# Fitting a nanobody to a nuclear transport factor 2 family protein

How do you cover a surface that is partly oily and partly charged? Our target, a nuclear transport factor 2 family protein from Bacteroidota, presents strands and a helix where aromatic and aliphatic side chains lie among polar ones. A binder has to shield the greasy parts from water while leaving the polar groups with partners.

The target sequence: QNMESDFNKHAAEVKTYFTLNGQHTVKIDGNTAIGVSFSQLKMVRENDGKDILSDYSVKYEDIYIFQNDKWLIKERTGHFLIIETKILNN

The starting nanobody: QVKLEESGGGLVQAGGSLRLSCAASGSTSSLLIMGWFRQAPGKEREFVADIDLRSGDPYYADSVKGRFTIYRDNYKNTVYLQMNSLKPEDTAVYYCNAWDPIRGLNYWGQGTQVTVSS

Folding the sequences together gives this model.
Amino acid sequence: QNMESDFNKHAAEVKTYFTLNGQHTVKIDGNTAIGVSFSQLKMVRENDGKDILSDYSVKYEDIYIFQNDKWLIKERTGHFLIIETKILNN
Amino acid sequence: QVKLEESGGGLVQAGGSLRLSCAASGSTSSLLIMGWFRQAPGKEREFVADIDLRSGDPYYADSVKGRFTIYRDNYKNTVYLQMNSLKPEDTAVYYCNAWDPIRGLNYWGQGTQVTVSS
Repeated sequence: QNMESDFNKHAAEVKTYFTLNGQHTVKIDGNTAIGVSFSQLKMVRENDGKDILSDYSVKYEDIYIFQNDKWLIKERTGHFLIIETKILNN
Repeated sequence: QVKLEESGGGLVQAGGSLRLSCAASGSTSSLLIMGWFRQAPGKEREFVADIDLRSGDPYYADSVKGRFTIYRDNYKNTVYLQMNSLKPEDTAVYYCNAWDPIRGLNYWGQGTQVTVSS
């Protein structure tokens, strides 16, 4: 997936990145669909010898289109609902 | 969908200062990290600095710590790189980069030349 490959280009300072995907609802109308989903994104980066966790809770609003026998994301809007940063110890 | 426009490059003597700007336009609402990479002739593109647009936390390559400062404007559409105590080894094309994890896309600017003479 392009995201993991591109993520590694942001240098060695990113130690960990993962997402947790939550509830996803979809309403289909012919060749279009609207989706709402929620995710948590977590990233650990080193700053001044300390590991910093950035924790994001995100709502996605997607428009899908059926094209060439496949459903594709036509448009994705993301909203950062909760943002938290903390220092990890160990 | 996102366009990045760099400015502020130029020619400066060693020990001098420059400020780079990168303005983002278009569908910018889900950009999370913006920053700078640089590439000298014959070398690989390398990370310089970036900033988390949501937390405001900056991150720097070891080679520029204490000399360069990255910061953002209040509207989060423009980032600046203040480059102080410049050295000839800082000579490179500086590229703005913006990361949109919501869309899974990275955007790159066209680059701005920084030349530091001894």

Structures and outcomes here are computed, not measured, with each edit's effect inferred from the predicted interface. Each round edits the best design so far, called the reference. Residues are numbered sequentially along each chain, not by an antibody scheme.

## Round 1: R103Q

With R103Q in CDR3, the binder's hold on the target is predicted to tighten. Both arginine and glutamine hydrogen-bond to the backbone of target R76. Glutamine may do better because it makes that bond without bringing a positive charge near another arginine. This design becomes the reference.

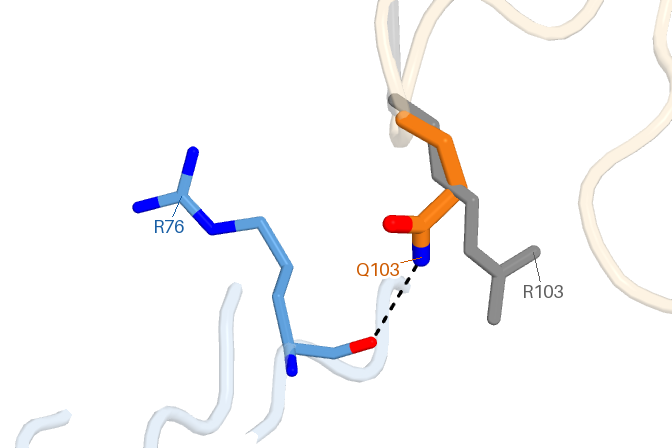
R103Q beside target R76, with the old side chain in gray, the new one in orange and the target in blue. Each close-up shows one of several predicted models, with close polar atoms joined by dashes; the text counts only contacts that most of the models share.

## Round 2: D52S and I102V

Introduced together, D52S and I102V impair predicted binding. In CDR2, serine preserves the aspartate's hydrogen bond to target Y56. In CDR3, isoleucine lies against target V58, Y60, R76, G78 and F80, whereas valine reaches only Y60 and R76. Reduced hydrophobic packing is a plausible cause, though either edit could contribute. Neither is kept.

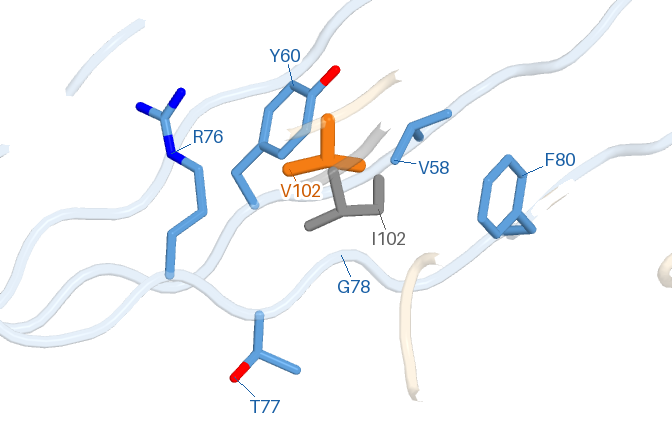
I102V with target V58, Y60, R76, T77, G78 and F80.

## Round 3: I33V

I33V, in CDR1, is a probable impairment. Isoleucine rests against target F7 and M43, and with valine the binder can no longer be placed reliably. The missing methyl group may be needed to reach these nonpolar partners. The reference keeps I33.

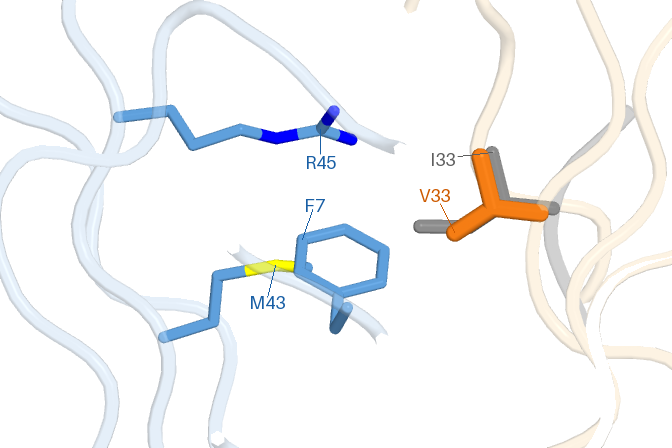
I33V with target F7, M43 and R45.

## Round 4: R54F and Q103E

Against the reference, the predicted outcome for R54F with Q103E is a loss. Binder R54 lies on target F80 and I83, while Q103 bonds to the backbone of target R76. The variant has no dependable modelled position, so its contacts cannot tell us whether the new ring or the new negative charge is at fault. Both are dropped.

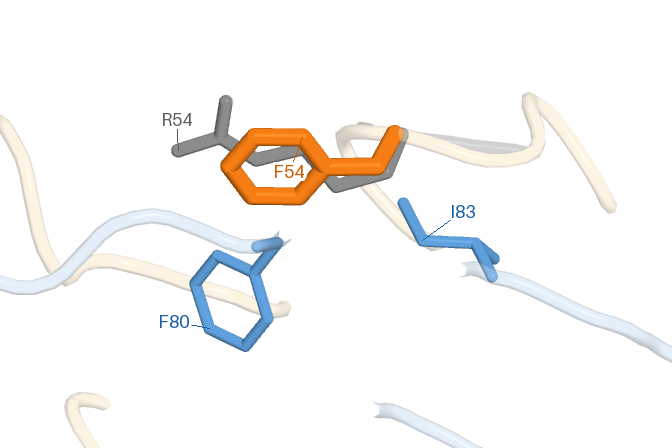
R54F with target F80 and I83.

## Round 5: W99F and P101V

With W99F and P101V in CDR3, the binder's hold is expected to loosen sharply. Tryptophan meets target M3, F7 and Y17, and proline meets target L41, but the variant's placement is uncertain. Shrinking the ring could weaken packing, and removing proline could free the loop to change shape. The pair cannot separate these possibilities, and the reference stands.

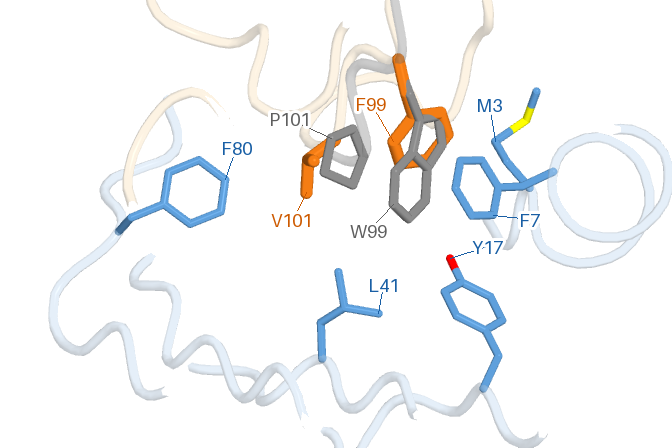
W99F and P101V, laid onto the earlier design's pose, with target M3, F7, Y17, L41 and F80.

## Round 6: D50N

Introducing D50N into CDR2 severely impairs predicted binding. Aspartate forms a salt bridge with target R45, and with asparagine no convincing complex emerges. Since the two side chains are almost the same size, the negative charge is probably what matters. D50 stays.

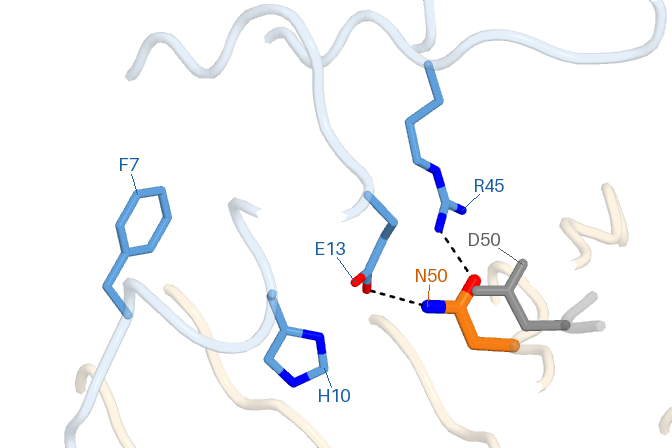
D50N with target F7, H10, E13 and R45.

## Round 7: R54Y and D57E

R54Y with D57E, both in CDR2, is a probable wash. Tyrosine covers target F80 and I83, as arginine does. The longer glutamate trades a glancing contact with target T85 for packing against target I52. Meanwhile binder I33 loses target F7 and binder I102 loses target V58, perhaps cancelling any benefit. The reference is unchanged.

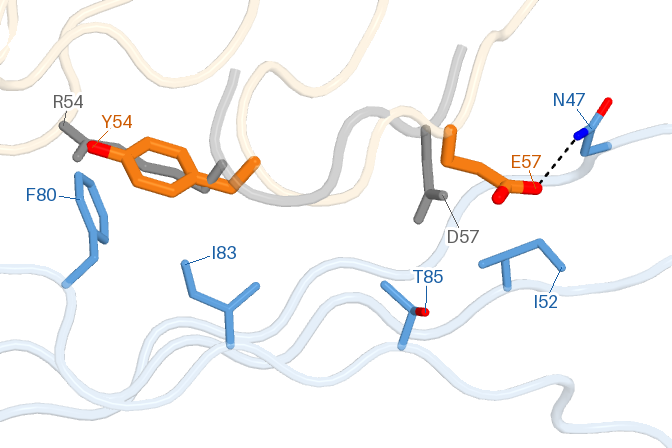
R54Y and D57E with target N47, I52, F80, I83 and T85.

## Round 8: L32V and S55T

The computed outcome for L32V with S55T is a gain. In CDR1, valine retains leucine's contacts with target Y56 and F80 and adds L41. In CDR2, serine only grazes target T85, while threonine brushes target S54, Y56, I83 and T85.

The whole binder also shifts. Its S29 gains a hydrogen bond to the backbone of target G78, and its F47 and W99 meet target E13 and M43, respectively. Binder I33, R54 and I102 let go of target F7, I83 and G78, in that order. The benefit may come from this reseating, and both edits enter the reference.

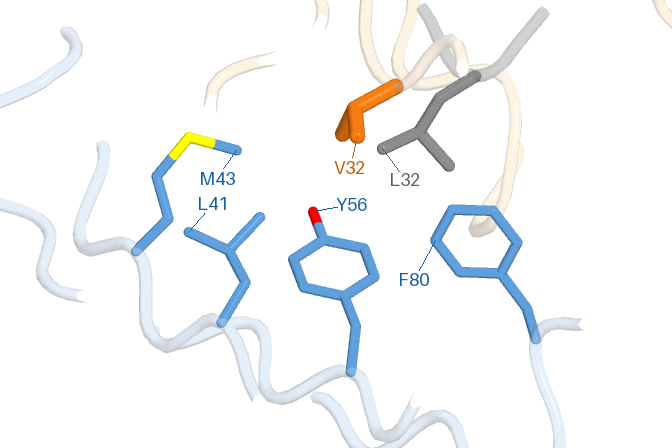
L32V with target L41, M43, Y56 and F80.

## Round 9: N106Y

Provided N106Y is present in CDR3, the binder's hold is predicted to tighten. Asparagine merely skims target E4 and F7, whereas tyrosine settles against target H10. Binder T55 also closes on target T85. An aromatic ring probably offers the histidine a broader surface than a small amide can. Y106 is carried forward.

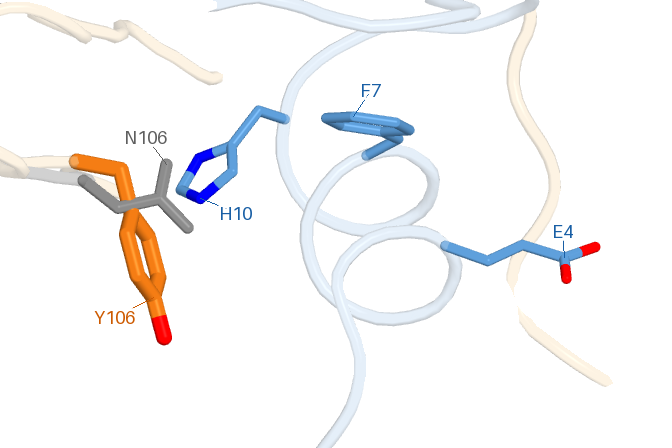
N106Y with target E4, F7 and H10.

## Round 10: D52E and R54L

Together, D52E and R54L have essentially no effect on predicted binding. Glutamate keeps the hydrogen bond to target Y56, adds one to target S54 and forms a salt bridge with target R45. Leucine retains arginine's partners, target Y56 and F80, and adds I83. The contacts look richer and do not explain the flat result. Neither edit is adopted.

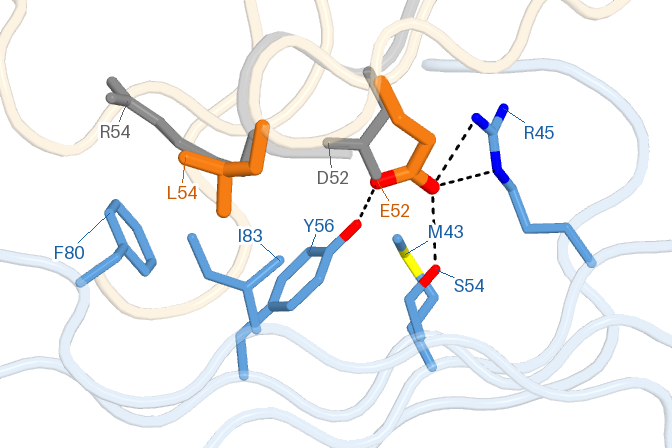
D52E and R54L with target M43, R45, S54, Y56, F80 and I83.

## Round 11: S29H and D52W

S29H with D52W is a probable impairment, and a large one. In CDR1, histidine gives up serine's hydrogen bond to the backbone of target G78 and makes only faint contacts. Tryptophan spreads over target L41, M43, S54 and Y56 but loses aspartate's bond to Y56. The added bulk may disturb the fit at either site. Both edits are discarded.

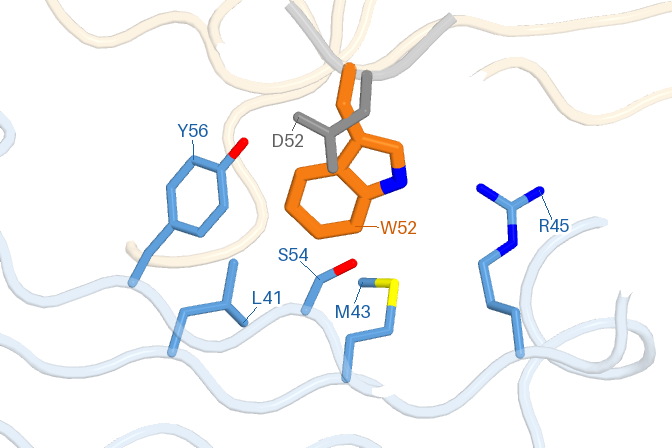
D52W with target L41, M43, R45, S54 and Y56.

## Round 12: R54V

Compared with the reference, R54V is a predicted loss. Valine keeps arginine's contacts with target Y56 and F80 and even adds I83, so local packing offers no clear explanation. The cost may lie elsewhere: binder I102 loses target T19, and binder T55 swaps target T85 for Y56. The binder keeps R54.

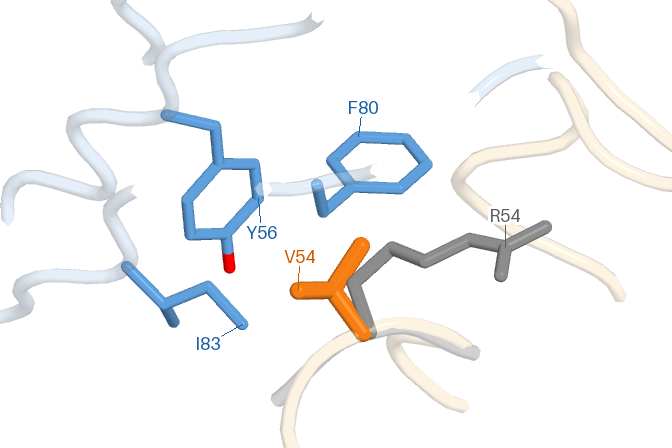
R54V with target Y56, F80 and I83.

## Round 13: D57G and Y106F

With D57G and Y106F, the binder's hold is expected to loosen. Glycine abandons a marginal contact with target T85, while phenylalanine keeps target H10 and adds F7 and A11. Among other changes, binder S29 loses its bond to target G78 and binder V32 loses target L41. A more flexible CDR2 or the missing tyrosine hydroxyl could be responsible. The reference stands.

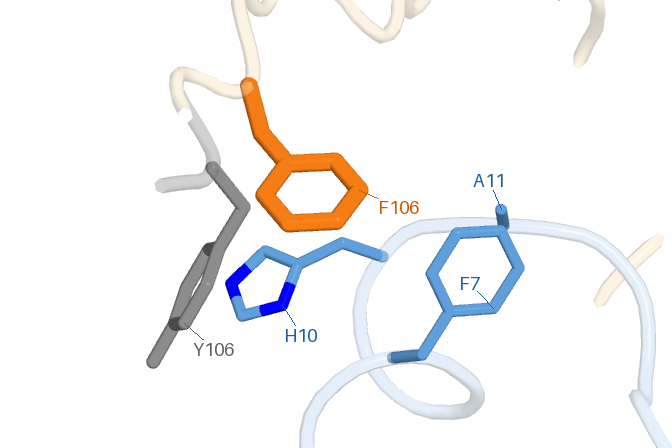
Y106F with target F7, H10 and A11.

## Round 14: D52L

Introduced alone, D52L impairs predicted binding. Aspartate both lies against target Y56 and hydrogen-bonds to it, whereas leucine sits loosely near target M43, R45, S54 and Y56. Binder D50 gains a bond to the backbone of target A12, but in this design that apparently does not compensate. The edit is not kept.

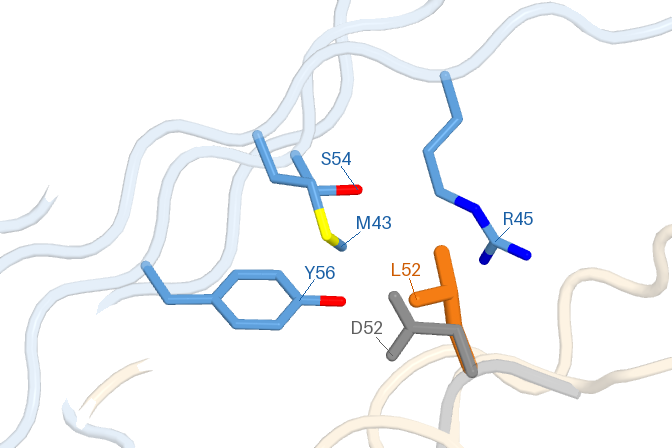
D52L with target M43, R45, S54 and Y56.

## Round 15: V32L, R54I and W99L

V32L, R54I and W99L amount to a large predicted impairment. In the reference, binder V32 and R54 share target Y56 and F80, while W99 hydrogen-bonds to target H10 and also contacts A11, Y17 and M43. The variant yields no trustworthy arrangement. Changing side-chain shapes in all three CDRs may spoil the fit, but no single edit can be blamed. None is retained.

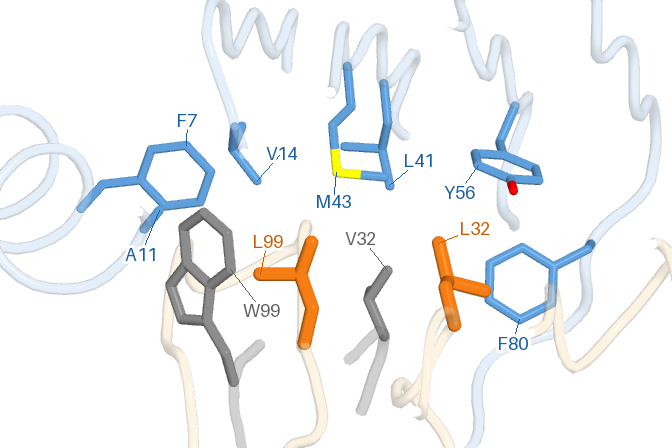
W99L and V32L with target F7, A11, V14, L41, M43, Y56 and F80.

## Round 16: W99V

The computed outcome for W99V is a wash. Valine nestles against target F7 and H10, giving up tryptophan's hydrogen bond and wider reach. Binder F37 gains target K9 and H10, binder I33 exchanges target M43 for F7, and V32 and I102 lose some packing. The interface seems able to rearrange around the smaller residue. With no gain, W99 stays.

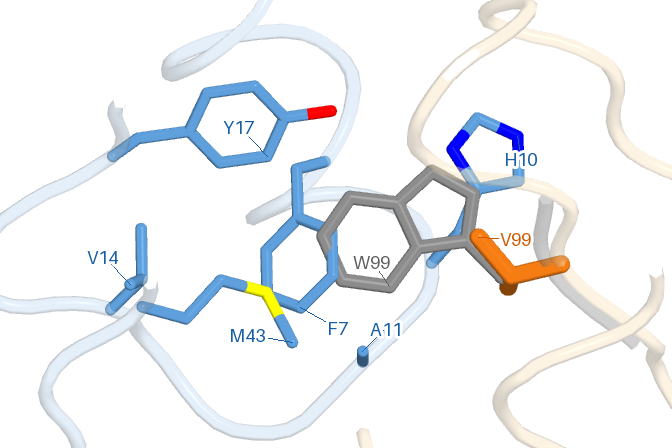
W99V with target F7, H10, A11, V14, Y17 and M43.

## Round 17: S30F and I102R

With S30F and I102R, the binder's hold is predicted to loosen greatly. S30, in CDR1, hardly reaches target Y60 and F80, while I102 sits among target T19, L41, V58 and Y60. The variant cannot be positioned with confidence. Burying arginine in that largely nonpolar patch is likely to be costly, although the bulky phenylalanine may also interfere. Both are dropped.

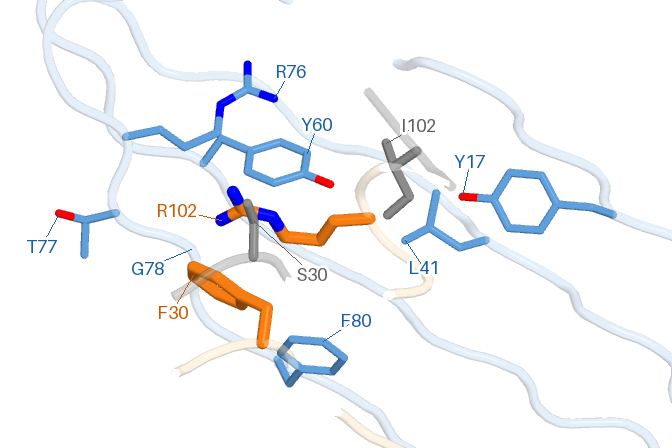
I102R and S30F with target Y17, L41, Y60, R76, T77, G78 and F80.

## Round 18: D52L, P58N and W99V

Introduced together, D52L, P58N and W99V improve predicted binding. In CDR2, proline only brushes target N47, whereas asparagine makes a backbone hydrogen bond to it. Leucine again forfeits the bond to target Y56, and valine again meets target F7 and H10. Binder S29, I33 and F37 gain target T77, F7 and K9, respectively, while R54, T55 and I102 shed some packing.

On this same reference, D52L alone is a predicted loss and W99V alone a wash. That points to P58N or to cooperation among the edits, perhaps because replacing proline frees a backbone NH. P58N is never tested alone, so the credit belongs to the trio, and all three are kept.

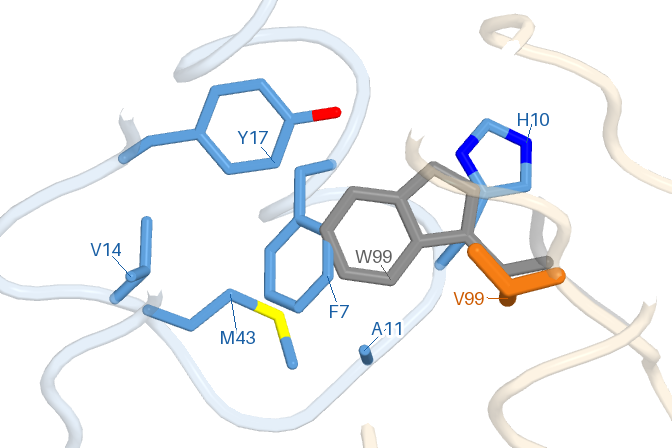
W99V with target F7, H10, A11, V14, Y17 and M43.

## The resulting design

The best design overall comes from round 18: QVKLEESGGGLVQAGGSLRLSCAASGSTSSLVIMGWFRQAPGKEREFVADILLRTGDNYYADSVKGRFTIYRDNYKNTVYLQMNSLKPEDTAVYYCNAVDPIQGLYYWGQGTQVTVSS

It carries L32V, D52L, S55T, P58N, W99V, R103Q and N106Y. Its interface is modelled with confidence, and its predicted binding is far better than that of the starting nanobody.

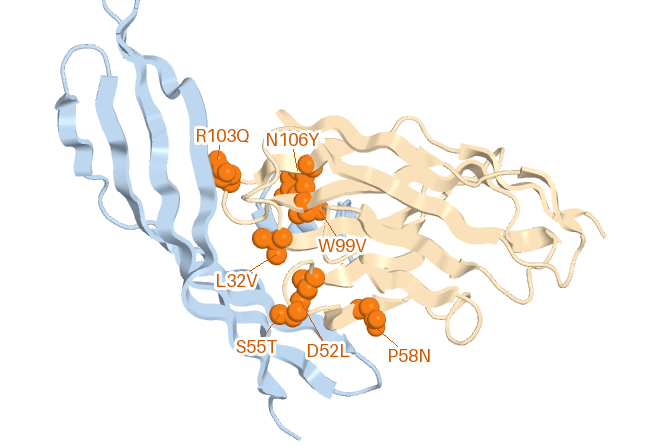
The final complex, with the target in pale blue, the binder in pale orange and side chains that differ from the start as orange spheres.

## What this target wants

The predictions favor a negative charge at binder position 50, facing target R45, and neutral glutamine over arginine at 103, beside target R76. Hydrogen bonds involving the backbone link binder S29 to target G78 and binder N58 to target N47.

On the nonpolar surfaces, they favor aliphatic side chains that fit closely: binder V32 against target Y56 and F80, I33 against target F7 and M43, P101 against target F7, Y17 and L41, and I102 against target L41, V58 and Y60. Target H10 suits aromatic neighbors, supplied by binder Y106 and framework residues F37 and W108. Binder position 99 can be tryptophan or valine, while leucine at 52 succeeds only alongside other edits.

The clearest things to avoid in the binder are neutralizing D50 and shortening I33 or R54 to valine. Bulky residues at 29 or 30, tryptophan at 52, replacing P101 and putting a charge at 102 also look risky, though each appears only in combination. Above all, the predictions favor a good fit across the whole interface, which extra contacts at one position do not guarantee.